Changing a minibinder against a DUF6508 protein

The target is a DUF6508 domain-containing protein from Erysipelotrichales, possibly shown here as a single domain.

Target sequence: MKKYERLTKYIDEFSCGNSFGEMVIDTKHKGTKDDPKHFPYVKYETTIINFLHDFYDGNYAIEDYLDKGKKISKSIKSGRGINSLSEKELLIYLTWIIRGDRFCDGLLLNRCKDGTVYEILKGLKTYDDRS

The site combines loops and helices, with aromatic side chains lying among charged ones. The binder has 94 residues.

Starting binder: MYIITLKFYKKEEQEEYLKKMEEAKKLMGIEVTNIKLEKDEQGVYHIIFDIPGPQLFEAFLMKLAAEDGFSLDEEEIRKAVERYKKLDEEEEKQ

A model of the two together, with the target as the first chain:
Amino acid sequence: MKKYERLTKYIDEFSCGNSFGEMVIDTKHKGTKDDPKHFPYVKYETTIINFLHDFYDGNYAIEDYLDKGKKISKSIKSGRGINSLSEKELLIYLTWIIRGDRFCDGLLLNRCKDGTVYEILKGLKTYDDRS
Amino acid sequence: MYIITLKFYKKEEQEEYLKKMEEAKKLMGIEVTNIKLEKDEQGVYHIIFDIPGPQLFEAFLMKLAAEDGFSLDEEEIRKAVERYKKLDEEEEKQ
């Protein structure tokens, strides 16, 4: 198996026009003490959940991702192309998006919608194609 | 009252995060109640809990996010507690 195949097998699932999930808003409960209300959350498509399992099961998460991932995110927002990221930078940025989604609902959803995850996976695939 | 769900893809992270939550709850004096641990049909681990208001959730989440990637000193803890008190006072006046 190629190094990134556990992730890059999902490339077509992240292509433009696909559904990744939706923000769910609780309109059934009052938010009172006796009738608590779900805080808004993202319900991801099953393929996205499977991708996340493969990400963690494949040990792709970069332990020291936080400061470096933040800098990469800022540089992308300032016009740096994802295709200019190194192999390590791609993994750092992906880790930052995935782990950041735990604390910021919708971060991963938005990076799926704008093509960022798709471009990260295409970048990782180029390193597998070298071997 | 809001039901919050935190999601984890590894059981040890769910367990580790529960310990962080109990520690943060104690330090901040936050009414986090009805804590439940689940594993759904898709293999996603959840920590589910109740919290009185969205402002309290934001403060608690900021504390937990800091512990996932930053060390948090006592001054940052005091700032979080003070912000919580101000938000709670404003909510009661409405």
């Amino acid at each position: 198996m190629k190094k990134y195949e556990r992730l890059t097998k999902y490339i077509d699932e992240f292509s433009c026009g696909n559904s990744f999930g939706e923000m769910v808003i609780d309109t059934k409960h009052k938010g009172t003490k006796d009738d608590p209300k779900h805080f808004p959350y993202v319900k991801y498509e099953t393929t996205i959940i499977n991708f996340l399992h493969d990400f963690y099961d494949g040990n792709y998460a970069i332990e020291d991702y936080l400061d470096k991932g933040k800098k990469i995110s800022k540089s992308i927002k300032s016009g740096r192309g994802i295709n200019s990221l190194s192999e390590k930078e791609l993994l750092i940025y992906l880790t930052w998006i995935i782990r950041g989604d735990r604390f910021c609902d919708g971060l991963l959803l938005n990076r799926c919608k704008d093509g960022t995850v798709y471009e990260i996976l295409k970048g990782l695939k180029t390193y597998d194609d070298r071997s | 009252m809001y039901i919050i769900t935190l999601k984890f893809y590894k059981k040890e992270e769910q367990e580790e995060y529960l310990k962080k939550m109990e520690e943060a709850k104690k330090l901040m004096g936050i009414e986090v109640t009805n804590i439940k641990l689940e594993k759904d049909e898709q293999g996603v681990y959840h920590i589910i809990f109740d919290i009185p208001g969205p402002q309290l959730f934001e403060a608690f989440l900021m504390k937990l996010a800091a512990e996932d990637g930053f060390s948090l000193d006592e001054e940052e803890i005091r700032k979080a507690v003070e912000r919580y008190k101000k938000l709670d006072e404003e909510e009661e006046k409405q």

Every complex here is a computer model, and every binding outcome a prediction rather than a measurement. Each round changes the parent, the best design so far. The residues changed always belong to the binder.

1. What is the expected outcome of methionine in place of Phe57, lysine in place of Leu61 and methionine in place of Leu72? Probably improved binding. In the second helix, Met57 still meets target Phe39, while Lys61 keeps contact with target Phe103 and adds a salt bridge to target Asp105. Lysine's greasy stem and charged tip plausibly suit that pair. Loop residue Met72 newly reaches target Cys104. Credit cannot be divided, and all three changes enter the parent.

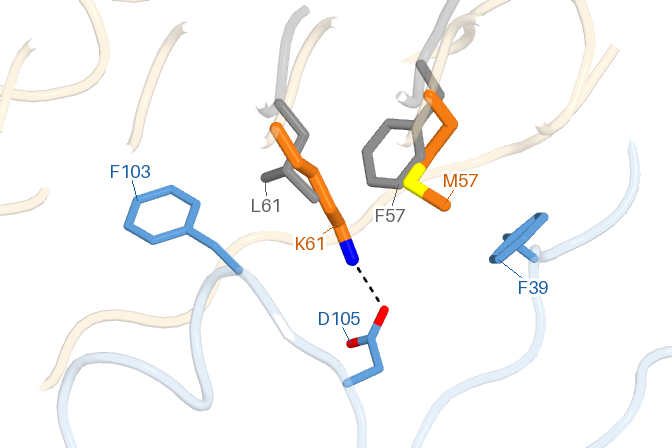
Lysine for Leu61 and methionine for Phe57 near target Phe39, Phe103 and Asp105, with old side chains gray, new ones orange and target residues blue. Dashes in these pictures mark polar contacts in a single prediction; only those that persist from model to model count as bonds in the text.

2. With tryptophan in place of Met1, glycine in place of Tyr2 and isoleucine in place of Glu91, do we lose affinity? Yes, predicted affinity falls sharply. Trp1 keeps the backbone hydrogen bonds to target Gly31 and Lys37. But glycine strips the first strand of a ring that lay against target Lys37 and Phe39, and Ile91, in the third helix, cannot pair electrostatically with that lysine. Either loss could matter.

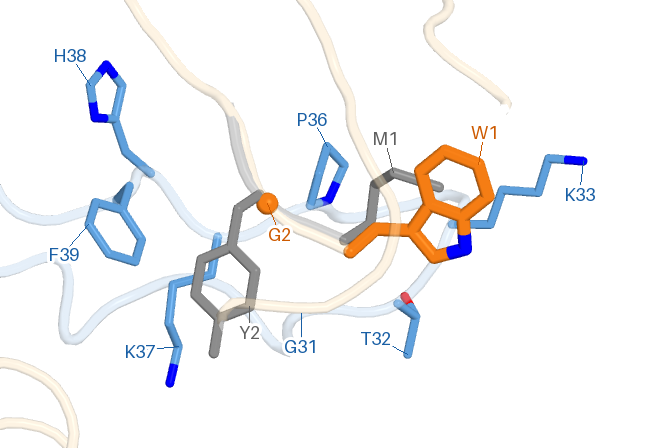
Tryptophan for Met1 and glycine for Tyr2 beside target Lys33, Pro36, Lys37 and Phe39.

3. After tryptophan in place of Glu13 and leucine in place of Glu76, does the binder bind more or less avidly? Much less avidly, the model suggests. Trp13, in the first helix, trades salt bridges with target Arg99 and Arg102 for contact with target Tyr56. Leu76, in the third, trades a bridge with target Lys77 for target Cys104 and Leu107. The binder shifts, and the greasy contacts apparently fail to repay the lost charge pairs.

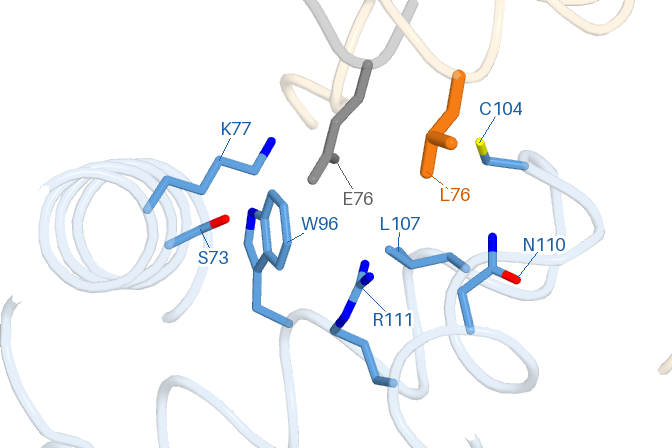
Leucine for Glu76 near target Lys77, Cys104 and Leu107.

4. Is phenylalanine in place of Tyr2 beneficial, detrimental or neutral? Detrimental, by prediction. Only a hydroxyl goes, yet the ring leaves target Phe39 while staying against target Lys37. Binder Met57 also loses that phenylalanine, though its neighbors pick it up. The hydroxyl may help seat the ring.

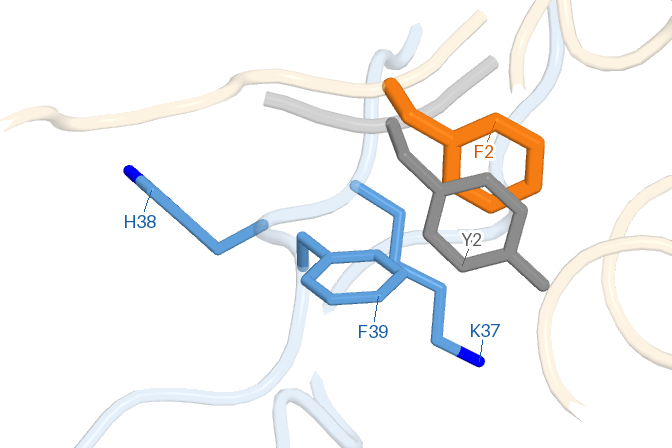
Phenylalanine for Tyr2 beside target Lys37, His38 and Phe39.

5. What outcome is expected from aspartate in place of Glu13? Probably greatly diminished binding. The shorter acid still pairs with target Arg102 but no longer with target Arg99, and binder Lys7 loses its backbone hydrogen bond to the former. In this parent, glutamate's extra reach seems useful.

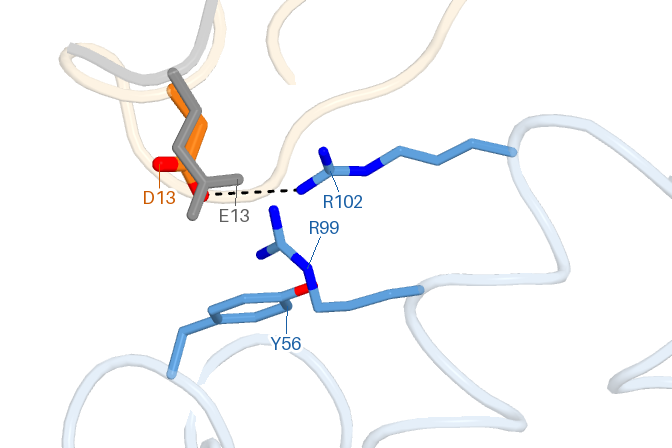
Aspartate for Glu13 near target Arg99 and Arg102.

6. Do we lose affinity with aspartate in place of Pro54 and tyrosine in place of Arg83? Yes, modelled affinity falls. Pro54, in the second helix, only grazes target Phe39, whereas Arg83, in the third, hydrogen-bonds to the backbone of target Asp105. Neither replacement engages the target, and binder Lys61 loses its hold on target Phe103 and Asp105, which may contribute.

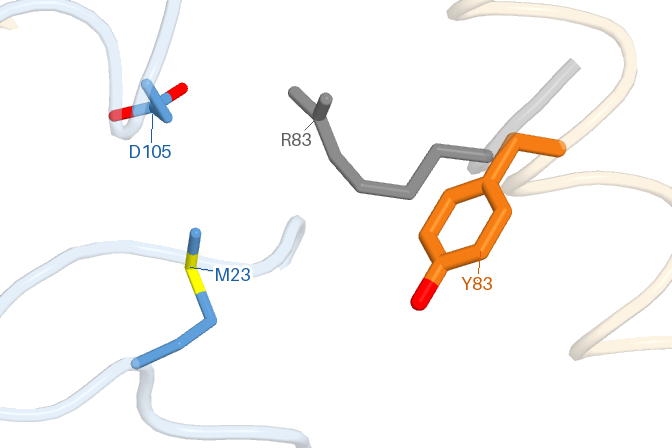
Tyrosine for Arg83 near target Met23 and Asp105.

7. Does tyrosine in place of Ile3 make binding more or less avid? Less avid, the prediction indicates. This first-strand position keeps its backbone bonds to target Lys37 and Phe39 and still lies against target Pro36 through His38. The contacts do not explain the decline, though β-branched isoleucine is generally well suited to strands.

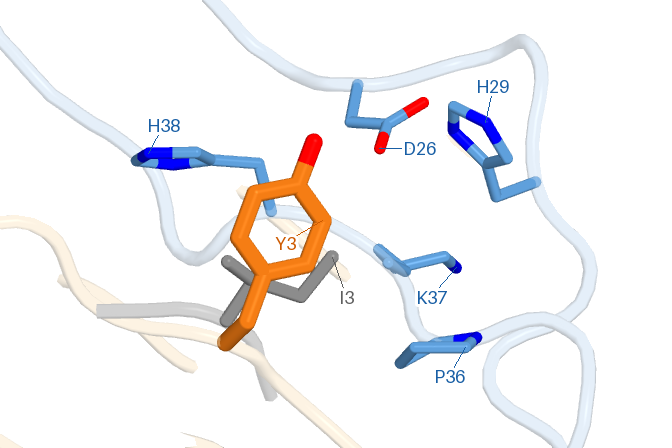
Tyrosine for Ile3 beside target Pro36, Lys37 and His38.

8. Which label fits tyrosine in place of Ile3, arginine in place of Tyr84 and tyrosine in place of Glu91: beneficial, detrimental or neutral? Detrimental, as modelled. In the third helix, Arg84 abandons the old ring's contacts with target Phe39 and Pro40 and its hydrogen bond to target Asp105. Tyr91 forfeits the salt bridge to target Lys37. Since Tyr3 is unfavorable alone, the cost of these losses is uncertain.

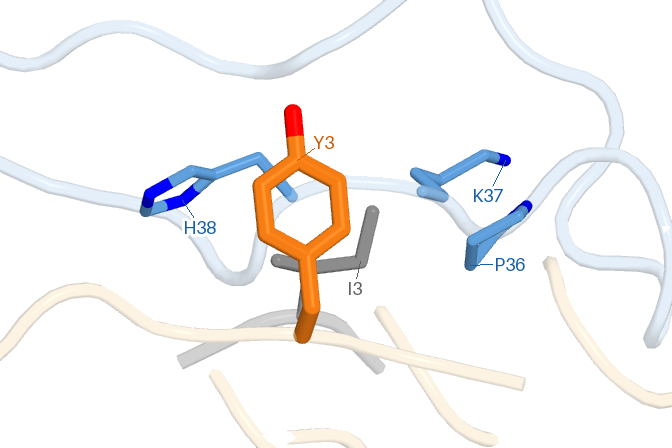
Tyrosine for Ile3 with target Pro36, Lys37 and His38.

9. What should we expect from lysine in place of Met1, glutamine in place of Lys61 and valine in place of Leu64? Probably far weaker binding. Lys1 preserves methionine's contacts. Neutral Gln61, however, releases target Phe103 and Asp105, and the shorter Val64 scarcely reaches that ring. A loosened second helix is the likeliest explanation.

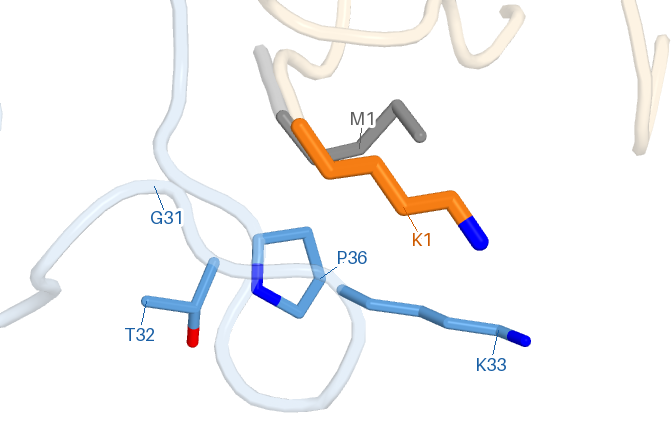
Lysine for Met1 beside target Gly31, Lys33 and Pro36.

10. If we put methionine in place of Tyr17 and alanine in place of Phe70, do we lose affinity? No, we are predicted to gain it. Met17, in the first helix, only brushes target Phe103, where tyrosine rested. Ala70, in a loop, leaves target Leu66, Trp96 and Gly100 for Phe103. Binder Asp68 gains bonds to target Arg99 and Arg102, while binder Glu13 lets go of the former. Removing bulk perhaps lets this region settle closer. Both changes join the parent.

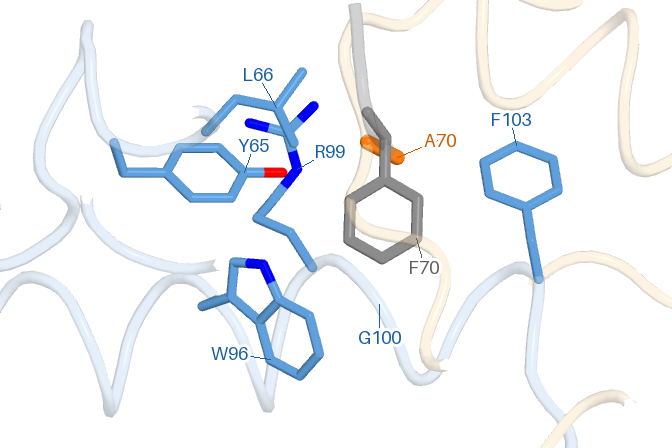
Alanine for Phe70 among target Leu66, Trp96, Gly100 and Phe103.

11. After methionine in place of Ile3, asparagine in place of Asp68 and tryptophan in place of Glu91, is binding more or less avid? Less avid, the model suggests. Met3 retains the strand contacts. Uncharged Asn68, in the second helix, loses the salt bridges to target Arg99 and Arg102, and Trp91 merely leans on target Lys37. Removing acids that face basic residues is a plausible cause.

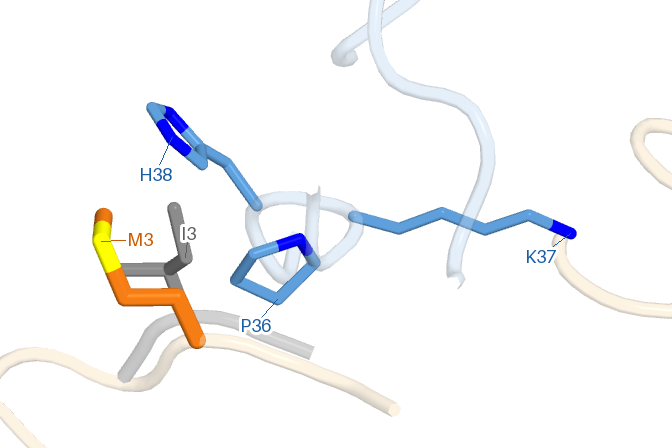
Methionine for Ile3 beside target Pro36, Lys37 and His38.

12. Is leucine in place of Ala80 beneficial, detrimental or neutral? About neutral, by prediction. The longer side chain reaches from the third helix to target Cys104, but binder Glu76 loses its packing against target Leu107 and Asn110. Gain and loss may cancel, and the parent keeps alanine.

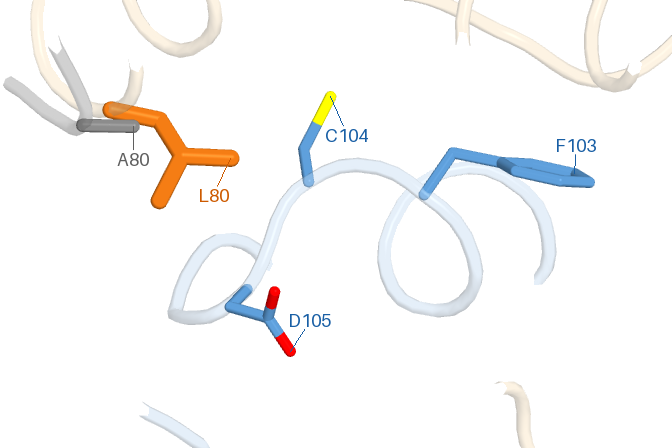
Leucine for Ala80 near target Phe103, Cys104 and Asp105.

13. What is the expected outcome of valine in place of Asp68? Probably diminished binding. Aspartate engages target Arg99, Arg102 and Phe103, while valine holds none of them. Binder Glu13 regains the first arginine, apparently without compensating. Together with round 11, this argues for negative charge at position 68.

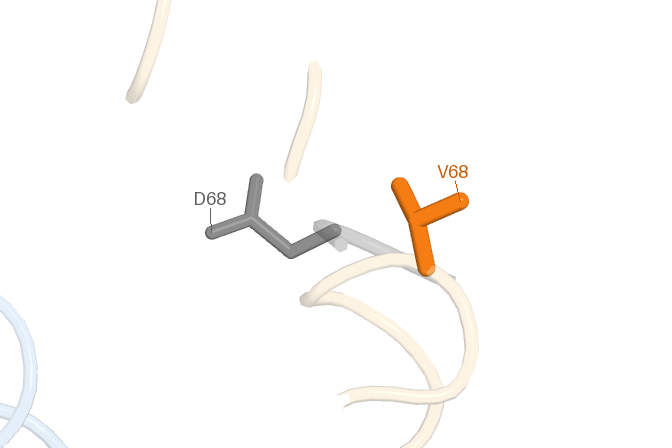
Valine for Asp68, with the old binder overlaid on the new pose and no target residue near enough to draw.

14. With serine in place of Gly43, leucine in place of Glu76 and methionine in place of Arg83, do we lose affinity? No, predicted affinity is roughly kept. Ser43, in the third strand, stays marginal to target His53. Leu76 exchanges bonds with target Asn110 and Arg111 for packing around target Cys104 and Leu107. Met83 leaves target Met23 and Asp105 for Pro40. Nonpolar contacts seem to substitute here, which casts suspicion on Trp13 in round 3, although the parent differs. Nothing is carried forward.

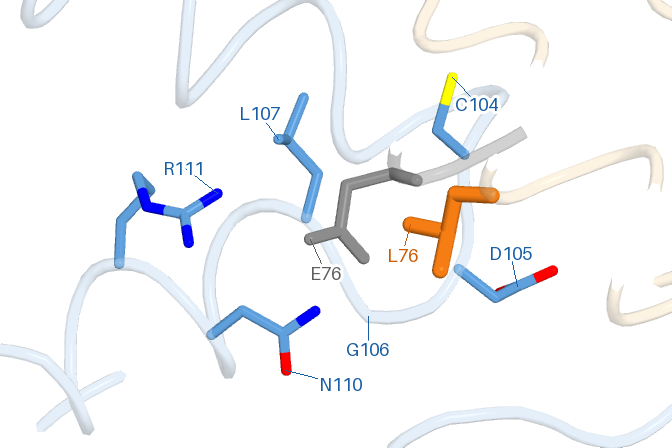
Leucine for Glu76 near target Cys104, Leu107, Asn110 and Arg111.

15. Does phenylalanine in place of Met1 give more or less avid binding? Less avid, as modelled. The terminal residue keeps its backbone bonds and its contacts with target Lys33 and Pro36, even adding target Thr32. Binder Pro54 slips off target Phe39, but the contacts offer no clear explanation.

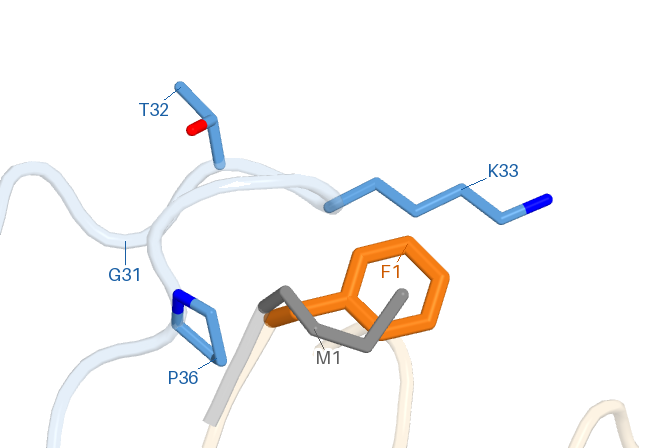
Phenylalanine for Met1 beside target Thr32, Lys33 and Pro36.

16. Which label suits tryptophan in place of Lys10: beneficial, detrimental or neutral? Essentially neutral, the model says. This loop position keeps target Tyr56 and adds target Asp57, while binder Gln42 loses a hydrogen bond to target His53. The larger surface seems to bring no net benefit, so lysine stays.

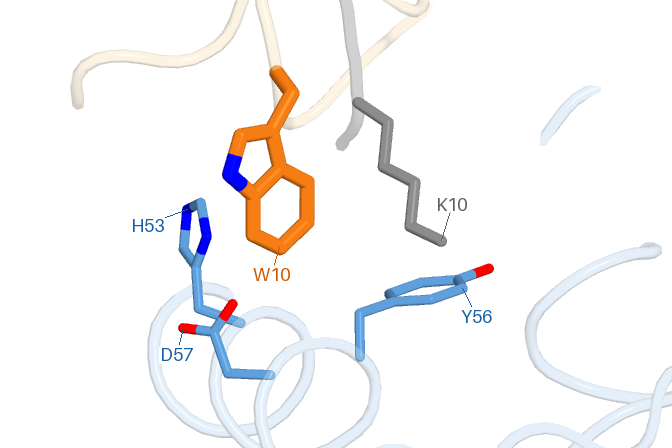
Tryptophan for Lys10 near target His53, Tyr56 and Asp57.

17. What is expected of aspartate in place of Phe8, serine in place of Gly69 and methionine in place of Ser71? Probably much poorer binding. The variant cannot be placed reliably, so only its parent's contacts are informative. There, first-strand Phe8 rests against target Arg102, the Gly69 backbone bonds to target Tyr65, and Ser71 hydrogen-bonds to target Tyr65, Trp96 and Gly100. Methionine lacks serine's hydroxyl and may crowd this loop, but any of the changes could be responsible.

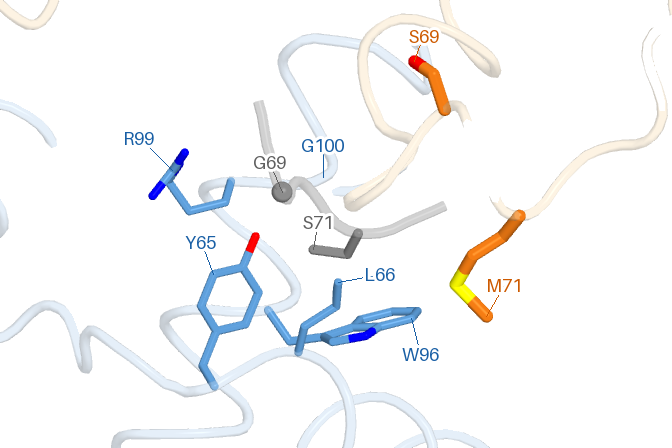
Methionine for Ser71 and serine for Gly69, overlaid on the earlier pose beside target Tyr65, Trp96 and Gly100.

18. If the current parent takes aspartate in place of Glu13, do we lose affinity? No, predicted affinity rises. Unlike in round 5, glutamate here pairs only with target Arg102, and aspartate keeps that bridge. With binder Asp68 holding target Arg99, the extra length is presumably unnecessary. Binder Ser71 also gains packing against target Tyr65, though the contacts only partly explain the improvement. Asp13 enters the parent.

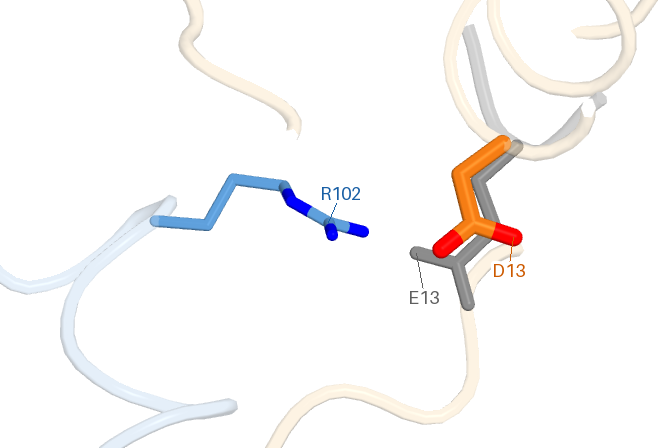
Aspartate for Glu13 beside target Arg102.

19. After glycine in place of Asp13, isoleucine in place of Ala65 and glutamine in place of Glu76, is binding more or less avid? Far less avid, the model suggests. Ile65, in the second helix, still touches target Phe103. Gly13 loses the bridge to target Arg102 and may destabilize its helix. Gln76 leaves target Leu107, Asn110 and Arg111 without gaining the packing that leucine offered. The individual costs cannot be separated.

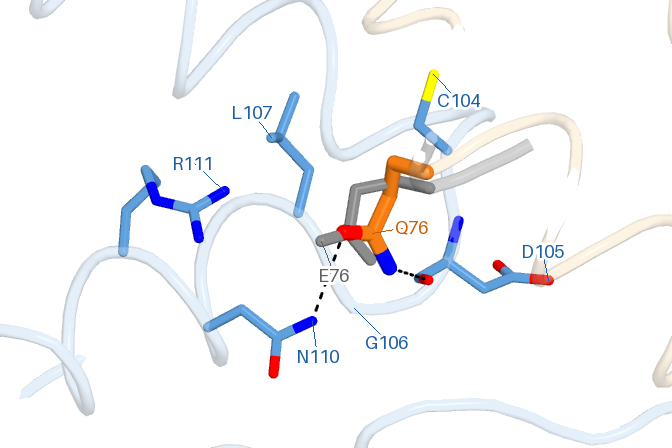
Glutamine for Glu76 near target Leu107, Asn110 and Arg111.

The best design is that of round 18, carrying Asp13, Met17, Met57, Lys61, Ala70 and Met72. Its complex is modelled with confidence, and it is predicted to bind far better than the start.

Final binder: MYIITLKFYKKEDQEEMLKKMEEAKKLMGIEVTNIKLEKDEQGVYHIIFDIPGPQLMEAFKMKLAAEDGASMDEEEIRKAVERYKKLDEEEEKQ

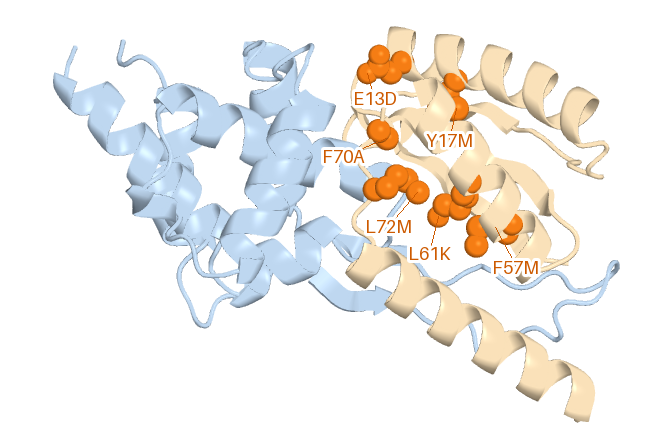
The final complex, with the target pale blue, the binder pale orange and side chains that differ from the start as orange spheres.

For this target, the predictions favor a binder strand bonded backbone to backbone with target Lys37 and Phe39, with Met1, Tyr2 and Ile3 left intact. Around target Phe103 they favor aliphatic side chains, including binder Met17, Leu64, Ala65 and Ala70, with Lys61 also reaching target Asp105. Target Arg99 and Arg102 call for acids at binder positions 13 and 68, the better length at 13 depending on its surroundings.

Evidence from combined changes more tentatively supports keeping the binder's Phe8, small loop residues Gly69 and Ser71, aromatic Tyr84 and acidic Glu91. Position 76 appears to accept either glutamate or leucine. The predictions discourage removing the acids that face the target's Arg99 and Arg102, putting aromatics at binder positions 1 and 3, and adding bulk merely to touch more surface.